The starting design was an antibody Fv set against the strands and neighbouring loops of a Cyanovirin-N domain-containing protein from Mycosphaerellales. All structures and binding effects described here are computed predictions, not measurements.

Target: MAGNFHGSSRNVYLDGRSTLVAECADVNGHHHRTAIDLNDCLTNTNGSLHWARGGNFAASARHIQLFDNGNGLEAELGDGRGGWKHNRINLNERISNDNGRLVML

Starting design: VH: EVQLQQSGAELVRPGASVKLSCTTSGFSFTLEFVHWVKQRPEQGLEWIGRLIVVSKNTKYDPKFQGKATITVDTSSNTAYLHLSSLTSEDTAVYYCDGEFIGDPLDYWGPGTSVTVSS VL: DIVMTQSPSSLTVTTGEKVTMTCKSSQSITDSKDGVNYLTWYQQKPGQSPKLLIYWASTRASGVPDRFTGSGSGTDFTLSISGVQAEDLAVYYCQNTYGREFTFGAGTKLELK

Here is the predicted structure of the unmutated complex.
């Protein structure tokens, strides 16, 4: 499954800990400033990052940042035992541009 | 058509606080970002800051840090600007500027005049 | 921060004349991927809120007369009004919309003789 939002988006950044902001092209080529809260998209399962609606991953994460020009998200995730595991995820796996709007597939 | 409405003029004393509102009468559109802009008499436009509605995250120009607070009530599609510890330097017209889901353009409110008098 | 410098600070002209005003950014506000210029022009008539005039440097907003033309790229942008009308009396502001903080120029005031 591939959302591929980044291919039609610009000025991709993370606002605060979990808000993905981008300017996404609509079907007519006009760019829309749009945002999606990755807390509504990702979860921490015992120190591992997974796609899940309403997962609220940031509540147990630290050092959250984008990488690869905003194609990816990385963070350290609490494992529930006092440890932290480094995680990376490709946001293009499930984040899509729906006619100028960021959505999760 | 999207139209923004702003609260009425305010005459306040130095040291007081004021809360300004900005709402939409357009029910086809939902606010995605809201900006607030200050304009002192016969002077230019100053960006105060903005709020991202989905997360309620804010960002402010450094000179408004501690002066201005932007909030939103998503149930009424209404944004607010709170200004604290008012001085004569806060006498200005305050505009809201809304960005809406599905629209690449932004829309300005008519402005709210705040007069701080001793 | 990106600083926006407008010139001149004011212009005095008669109706029917062409006017040109400039806006310069302290760094490029052209996106290298698609060439889009993140420069917006506003018109503010006396006693009114600012009105969107031109976005993306050269695209007229709905209802804006053809006499308004925006141009430029990189750091240098121009607003031209061909055949100035009495209702064009206003202050014109440019705004950077590239990046996270949006900055305004100081404005160019258009006055009629």
């Amino acid at each position: 499954m591939a959302g591929n939002f980044h291919g039609s988006s610009r000025n991709v950044y993370l606002d605060g800990r979990s808000t993905l902001v981008a300017e996404c092209a609509d079907v007519n080529g006009h760019h829309h400033r749009t945002a999606i809260d990755l807390n509504d998209c990702l979860t921490n399962t015992n120190g591992s990052l997974h796609w899940a609606r309403g997962g609220n991953f940031a509540a147990s994460a630290r050092h959250i940042q984008l990488f690869d020009n905003g194609n990816g998200l990385e963070a350290e995730l609490g494992d529930g035992r006092g440890g932290w595991k480094h995680n990376r995820i490709n946001l293009n796996e499930r984040i899509s541009n729906d006619n100028g709007r960021l959505v999760m597939l | 058509e999207v139209q923004l409405q702003q609260s009425g003029a305010e005459l306040v004393r130095p040291g007081a606080s004021v809360k300004l509102s900005c709402t939409t009468s357009g029910f086809s559109f939902t606010l995605e970002f809201v900006h607030w802009v200050k304009q002192r008499p016969e002077q230019g436009l100053e960006w105060i800051g903005r709020l991202i509605v989905v997360s309620k995250n804010t960002k402010y120009d450094p000179k408004f840090q501690g002066k201005a607070t932007i909030t939103v009530d998503t149930s009424s599609n209404t944004a607010y600007l709170h200004l604290s510890s008012l001085t004569s330097e806060d006498t200005a017209v305050y505009y809201c500027d809304g960005e809406f889901i599905g629209d690449p353009l932004d829309y300005w409110g008519p402005g709210t005049s705040v007069t701080v008098s001793s | 921060d990106i600083v926006m410098t407008q010139s001149p600070s004011s212009l005095t002209v008669t109706t029917g004349e062409k006017v040109t005003m400039t806006c310069k950014s302290s760094q490029s506000i052209t996106d290298s991927k698609d060439g889009v210029n993140y420069l917006t022009w506003y018109q503010q008539k006396p006693g009114q809120s600012p009105k969107l005039l031109i976005y993306w440097a050269s695209t007229r907003a709905s209802g804006v007369p053809d006499r308004f033309t925006g141009s430029g790229s990189g750091t240098d942008f121009t607003l031209s009004i061909s055949g100035v009308q009495a209702e064009d009396l206003a202050v014109y502001y440019c705004q950077n919309t590239y990046g996270r903080e949006f900055t305004f120029g100081a404005g160019t005031k258009l006055e009629l003789k």

Numbering runs sequentially along each chain. Antibody residues carry HC (heavy chain) or LC (light chain), and unprefixed residues belong to the target. The heavy chain mostly covered the strands, with CDR-H1 over Val21 and Arg33 through Ala35, CDR-H2 at Asp15 and Thr19, and CDR-H3 reaching His32, Arg33 and Arg101. The light chain met the loop at Arg10 and Asn11, along with Tyr13, Glu23, His30 and Arg33.

The first trial was HC Glu32Leu, in CDR-H1. The glutamate had rested against Thr34, hydrogen bonding to it and to the backbone of Ala35. The variant ranked worse than the starting design, and its position on the target was uncertain. Leucine's side chain cannot form those bonds, which probably mattered here.

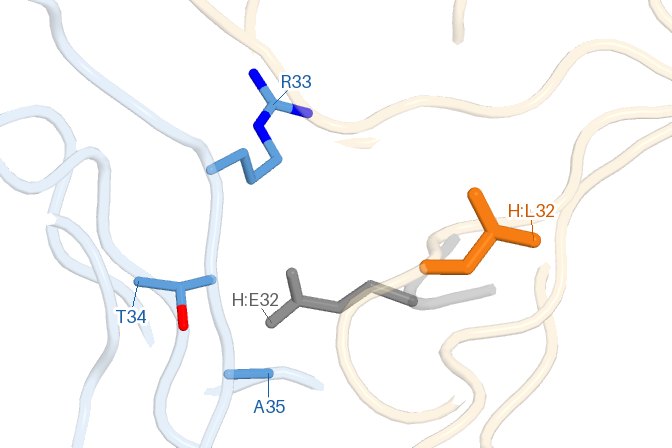
HC Glu32Leu beside Arg33, Thr34 and Ala35, with the old side chain gray, the new one orange and the target's residues blue. The close-ups each come from a single predicted structure, whose polar contacts are dashed; the text counts only contacts that most of the models share.

HC Ser55Asp changed a CDR-H2 serine that touched Thr19 and hydrogen bonded to it. Predicted affinity was lower, and no reliable binding mode emerged. With Asp15 and Asp37 nearby, an added negative charge may have been repelled.

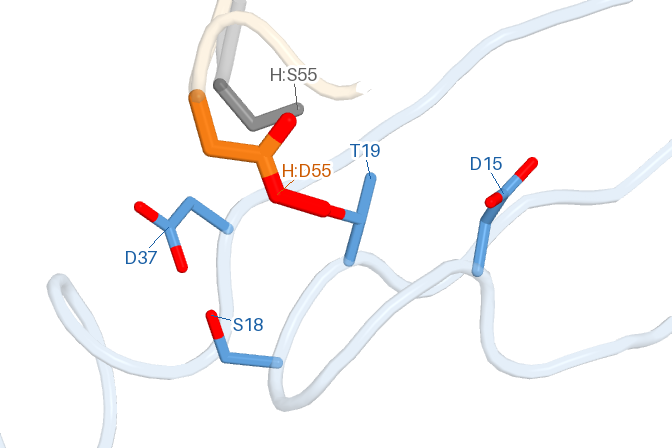
HC Ser55Asp among Asp15, Ser18, Thr19 and Asp37.

Next came HC Asn57Asp + LC Arg100Asp. The asparagine had hydrogen bonded to Thr19 and to both the side chain and backbone of Asp15, while the CDR-L3 arginine lay against Tyr13. The pair ranked worse and could not be placed with confidence. Aspartate lacks asparagine's donor group and would face another acid in Asp15, though either mutation could have been responsible.

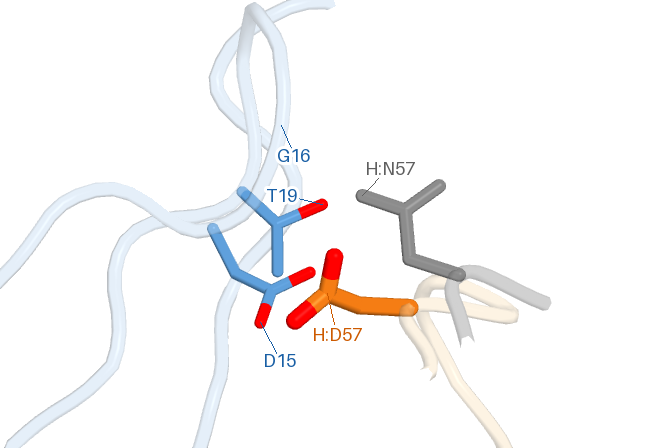
HC Asn57Asp, overlaid on the starting pose, with Asp15, Gly16 and Thr19.

HC Phe33Ser + LC Thr97Ser shortened two side chains. The CDR-H1 phenylalanine had sat on Val21, Arg33 and Thr34, whereas the CDR-L3 threonine only grazed Glu23 and Arg33. This variant was expected to be a much weaker binder, with no dependable pose. Losing the ring's broad contact seemed the likelier cause, but the pairing left that open.

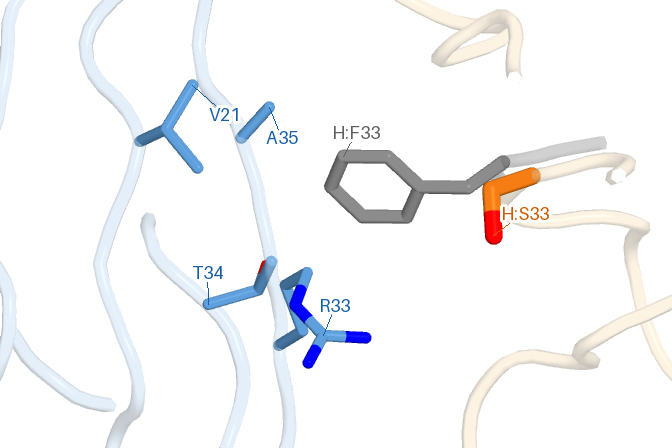
HC Phe33Ser, overlaid on the starting pose, with Val21, Arg33, Thr34 and Ala35.

HC Phe33Ile replaced the same ring alone, offering Val21, Arg33 and Thr34 a branched hydrocarbon. It ranked far worse, and the modelled complex was unreliable. Hydrophobicity was apparently not enough: a broad, flat ring may cover valine and the long stem of arginine in a way isoleucine cannot.

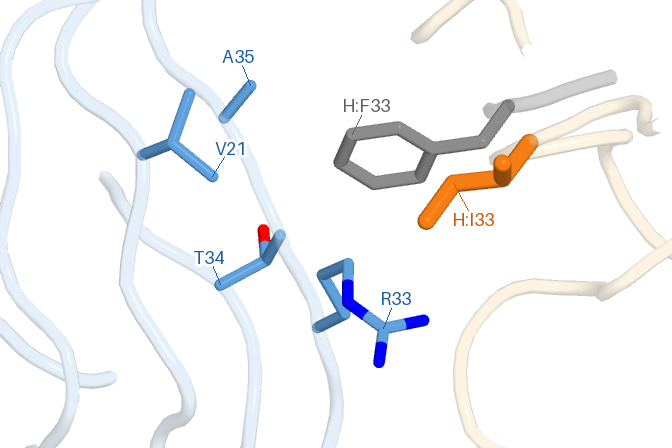
HC Phe33Ile, overlaid on the starting pose, with Val21, Arg33, Thr34 and Ala35.

HC Arg50Glu reversed the charge of a CDR-H2 residue that formed a salt bridge with Asp15. Predicted affinity was about the same, so the starting design remained the current lead. The glutamate paired with Arg33 instead, and one bridge plausibly made up for the other. Elsewhere, HC Phe33 reached Ala35, LC Trp56 hydrogen bonded to Glu23 and LC Arg100 met Asp15, while LC Asp34 lost its salt bridge to Arg10.

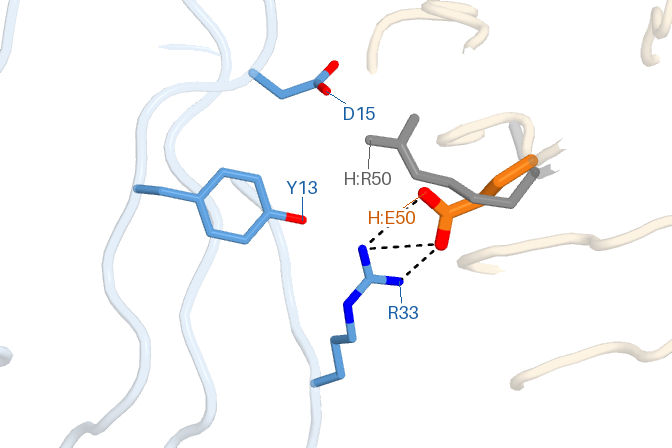
HC Arg50Glu with Tyr13, Asp15 and Arg33.

LC Asp31Arg + LC Lys33Ser altered two CDR-L1 residues at the fringe of the interface. The aspartate had brushed Arg10 and Asn11, and the lysine His6. This design ranked better and became the current lead. The new arginine lay along Asn11 and hydrogen bonded to it, while the serine just reached Asn69. Arginine's length and donor groups offered a likely explanation, although the serine may have contributed.

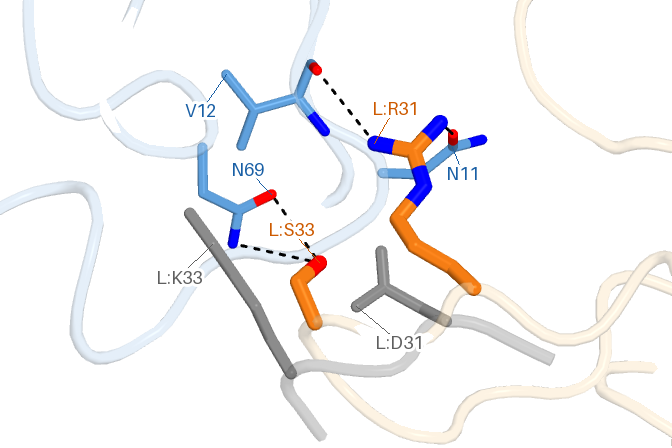
LC Asp31Arg + LC Lys33Ser near Asn11, Val12 and Asn69, with the old binder overlaid on the new pose.

In CDR-H3, HC Pro104Leu replaced a proline nestled against His30 and His32. Predicted affinity fell sharply, and the antibody had no convincing placement. Proline is compact and restrains the backbone, so leucine may have loosened the loop or crowded the histidines.

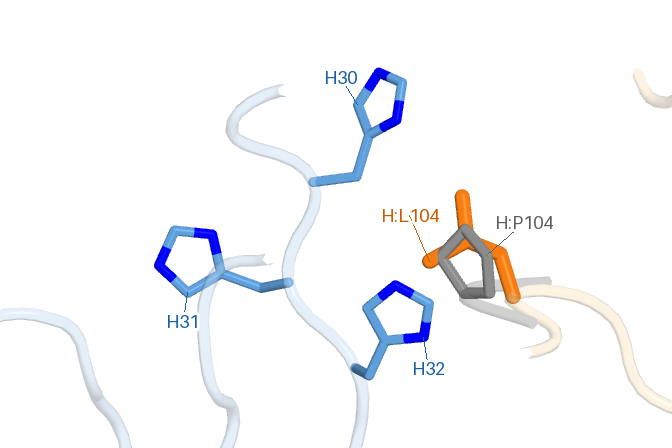
HC Pro104Leu next to His30, His31 and His32.

The following trial combined HC Phe33His + LC Gly99Pro. The phenylalanine still covered Val21, Arg33 and Thr34, and the CDR-L3 glycine made only glancing contact with Asn11 and Tyr13. The combination ranked far worse, with its pose in doubt. Histidine is flat but smaller and more polar, perhaps a poor match for this patch. Proline could equally have distorted the light-chain loop.

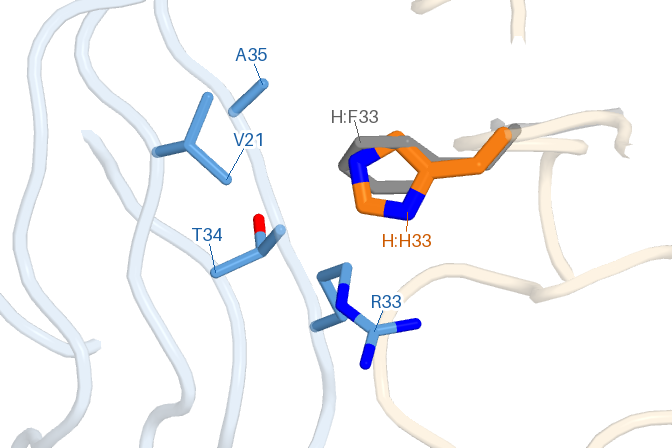
HC Phe33His, overlaid on the current lead's pose, with Val21, Arg33, Thr34 and Ala35.

HC Ile101Tyr + LC Gly99Ile enlarged both the CDR-H3 isoleucine that leaned on Arg101 and the glycine skimming Asn11 and Tyr13. The result was expected to be a far weaker binder, and no trustworthy complex was obtained. The tyrosine may have been too bulky, or the branched isoleucine awkward in CDR-L3; the trial could not separate them.

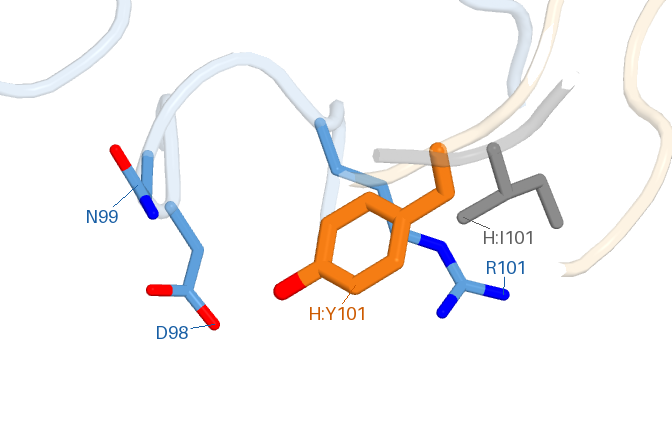
HC Ile101Tyr near Asp98, Asn99 and Arg101.

LC Ser33Tyr put a large ring in place of the serine that lightly touched Asn69. It ranked far below the current lead and gave no clear binding mode. The serine's faint contact did not explain so large a drop. Possibly there was no room for a rigid ring, where a flexible lysine had been able to fit.

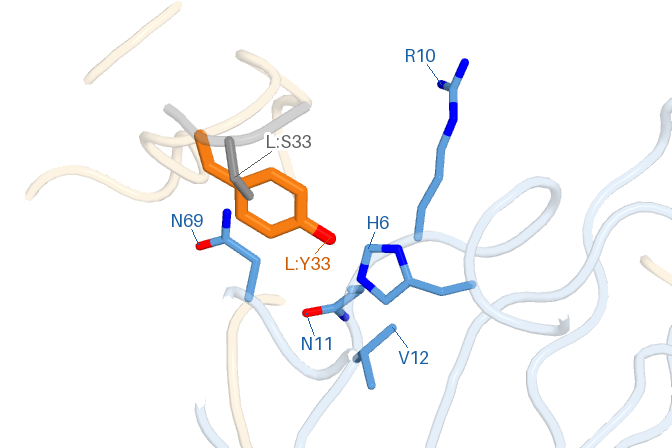
LC Ser33Tyr with His6, Arg10, Asn11, Val12 and Asn69.

Then came LC Tyr38Asn + LC Gly99Glu. In the current lead, the CDR-L1 tyrosine rested on Asn11, and the glycine barely reached Asn11 and Tyr13. Predicted affinity was much higher, and both mutations were carried forward. The asparagine hydrogen bonded to Asn11, while the glutamate lay against Tyr13 and made a backbone hydrogen bond with it.

Nearby, LC Asp34 gained a hydrogen bond to the backbone of Asn11, LC Val36 met Asn11, and LC Trp56 met Arg10. Removing the bulky tyrosine may have let the light chain settle closer to this loop, but the credit belonged to the pair.

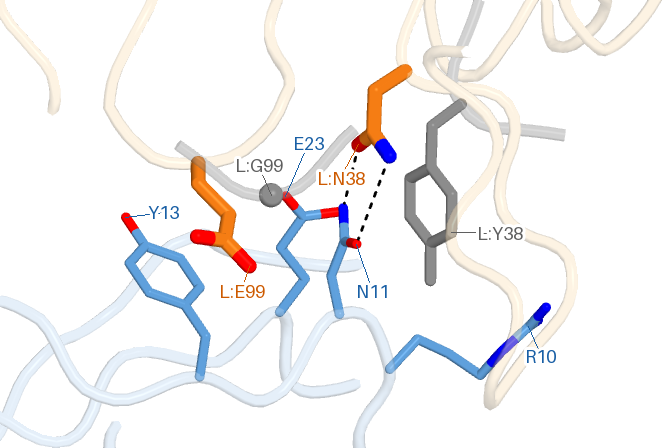
LC Tyr38Asn + LC Gly99Glu with Arg10, Asn11, Tyr13 and Glu23.

LC Asp34Glu added one methylene to the CDR-L1 aspartate that touched Arg10 and hydrogen bonded to the backbone of Asn11. The variant ranked far worse. Glutamate kept both interactions, so the contacts did not account for the result. The longer side chain may have held them only with strain.

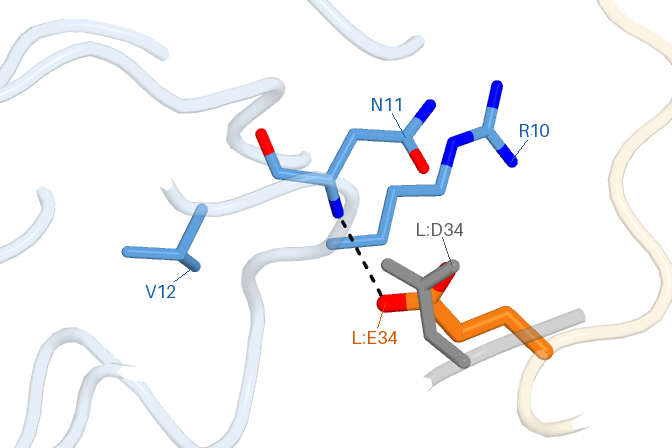
LC Asp34Glu beside Arg10, Asn11 and Val12.

LC Arg100Thr replaced an arginine that by now lay on Tyr13, hydrogen bonded to the backbone of Leu14 and formed a salt bridge with Asp15. This design was expected to be a stronger binder and took over as the current lead. Threonine only brushed Tyr13 and Asp15, so the gain had no evident source in the contacts. Perhaps holding a long, charged side chain in place had cost more than its bonds returned.

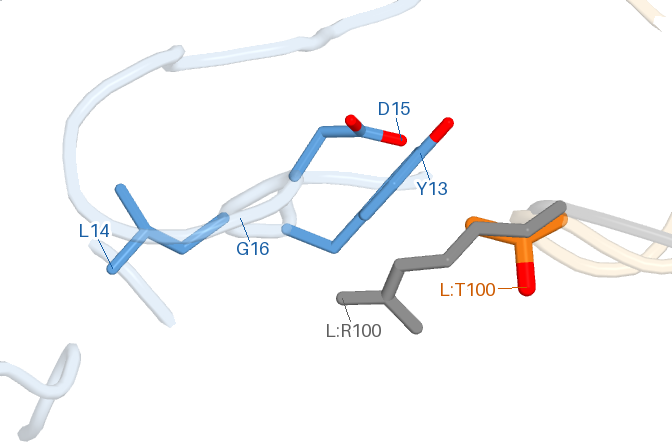
LC Arg100Thr with Tyr13, Leu14, Asp15 and Gly16.

LC Arg31Asp + LC Thr100Arg restored two starting residues, replacing the arginine that hydrogen bonded to Asn11 and the threonine that grazed Tyr13 and Asp15. Predicted affinity was far lower. The aspartate scarcely reached Asn11, the restored arginine lay on Tyr13, and HC Phe33 lost contact with Ala35. This drop was larger than the gain from LC Arg100Thr alone, suggesting that LC Arg31 mattered too.

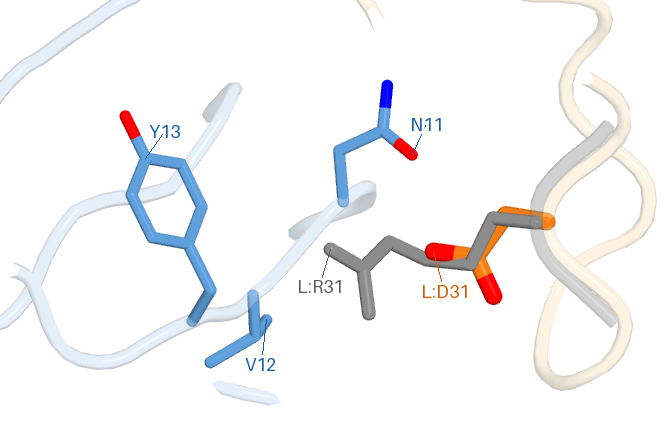
LC Arg31Asp near Asn11, Val12 and Tyr13.

The best design overall carried LC Asp31Arg + LC Lys33Ser + LC Tyr38Asn + LC Gly99Glu + LC Arg100Thr, with the heavy chain unchanged. It ranked far better than the start, and its interface was predicted with confidence.

Final design: VH: EVQLQQSGAELVRPGASVKLSCTTSGFSFTLEFVHWVKQRPEQGLEWIGRLIVVSKNTKYDPKFQGKATITVDTSSNTAYLHLSSLTSEDTAVYYCDGEFIGDPLDYWGPGTSVTVSS VL: DIVMTQSPSSLTVTTGEKVTMTCKSSQSITRSSDGVNNLTWYQQKPGQSPKLLIYWASTRASGVPDRFTGSGSGTDFTLSISGVQAEDLAVYYCQNTYETEFTFGAGTKLELK

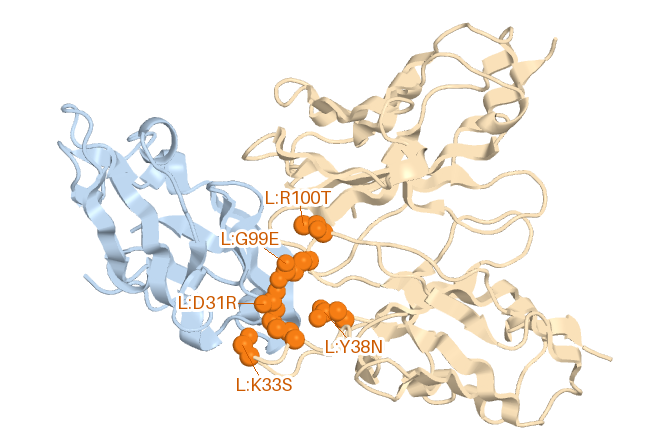
The whole final complex, with the target pale blue, the binder pale orange and side chains that differ from the start as orange spheres.

Along the target's strands, the predictions favored what the heavy chain already offered: HC Phe33 spread over Val21 and Arg33 through Ala35, HC Glu32 hydrogen bonding at Thr34 and Ala35, and compact HC Pro104 against His30 and His32. Neutral, polar HC Ser55 and HC Asn57 suited Thr19 and Asp15, and HC Ile101 stayed on Arg101, though the latter two positions were only tested in pairs. HC position 50 accepted either charge, with a partner available for each.

At the loop around Asn11, the predictions favored hydrogen-bonding partners of the right length: long LC Arg31 with shorter LC Asp34 and LC Asn38. They also favored small LC Ser33 near Asn69, and LC Glu99 with modest LC Thr100 beside Tyr13, although the serine, asparagine and glutamate each arrived as half of a pair. They argued against giving up HC Phe33, putting leucine at HC 32 or HC 104, adding an acid at HC 55, placing tyrosine at LC 33 or lengthening LC Asp34.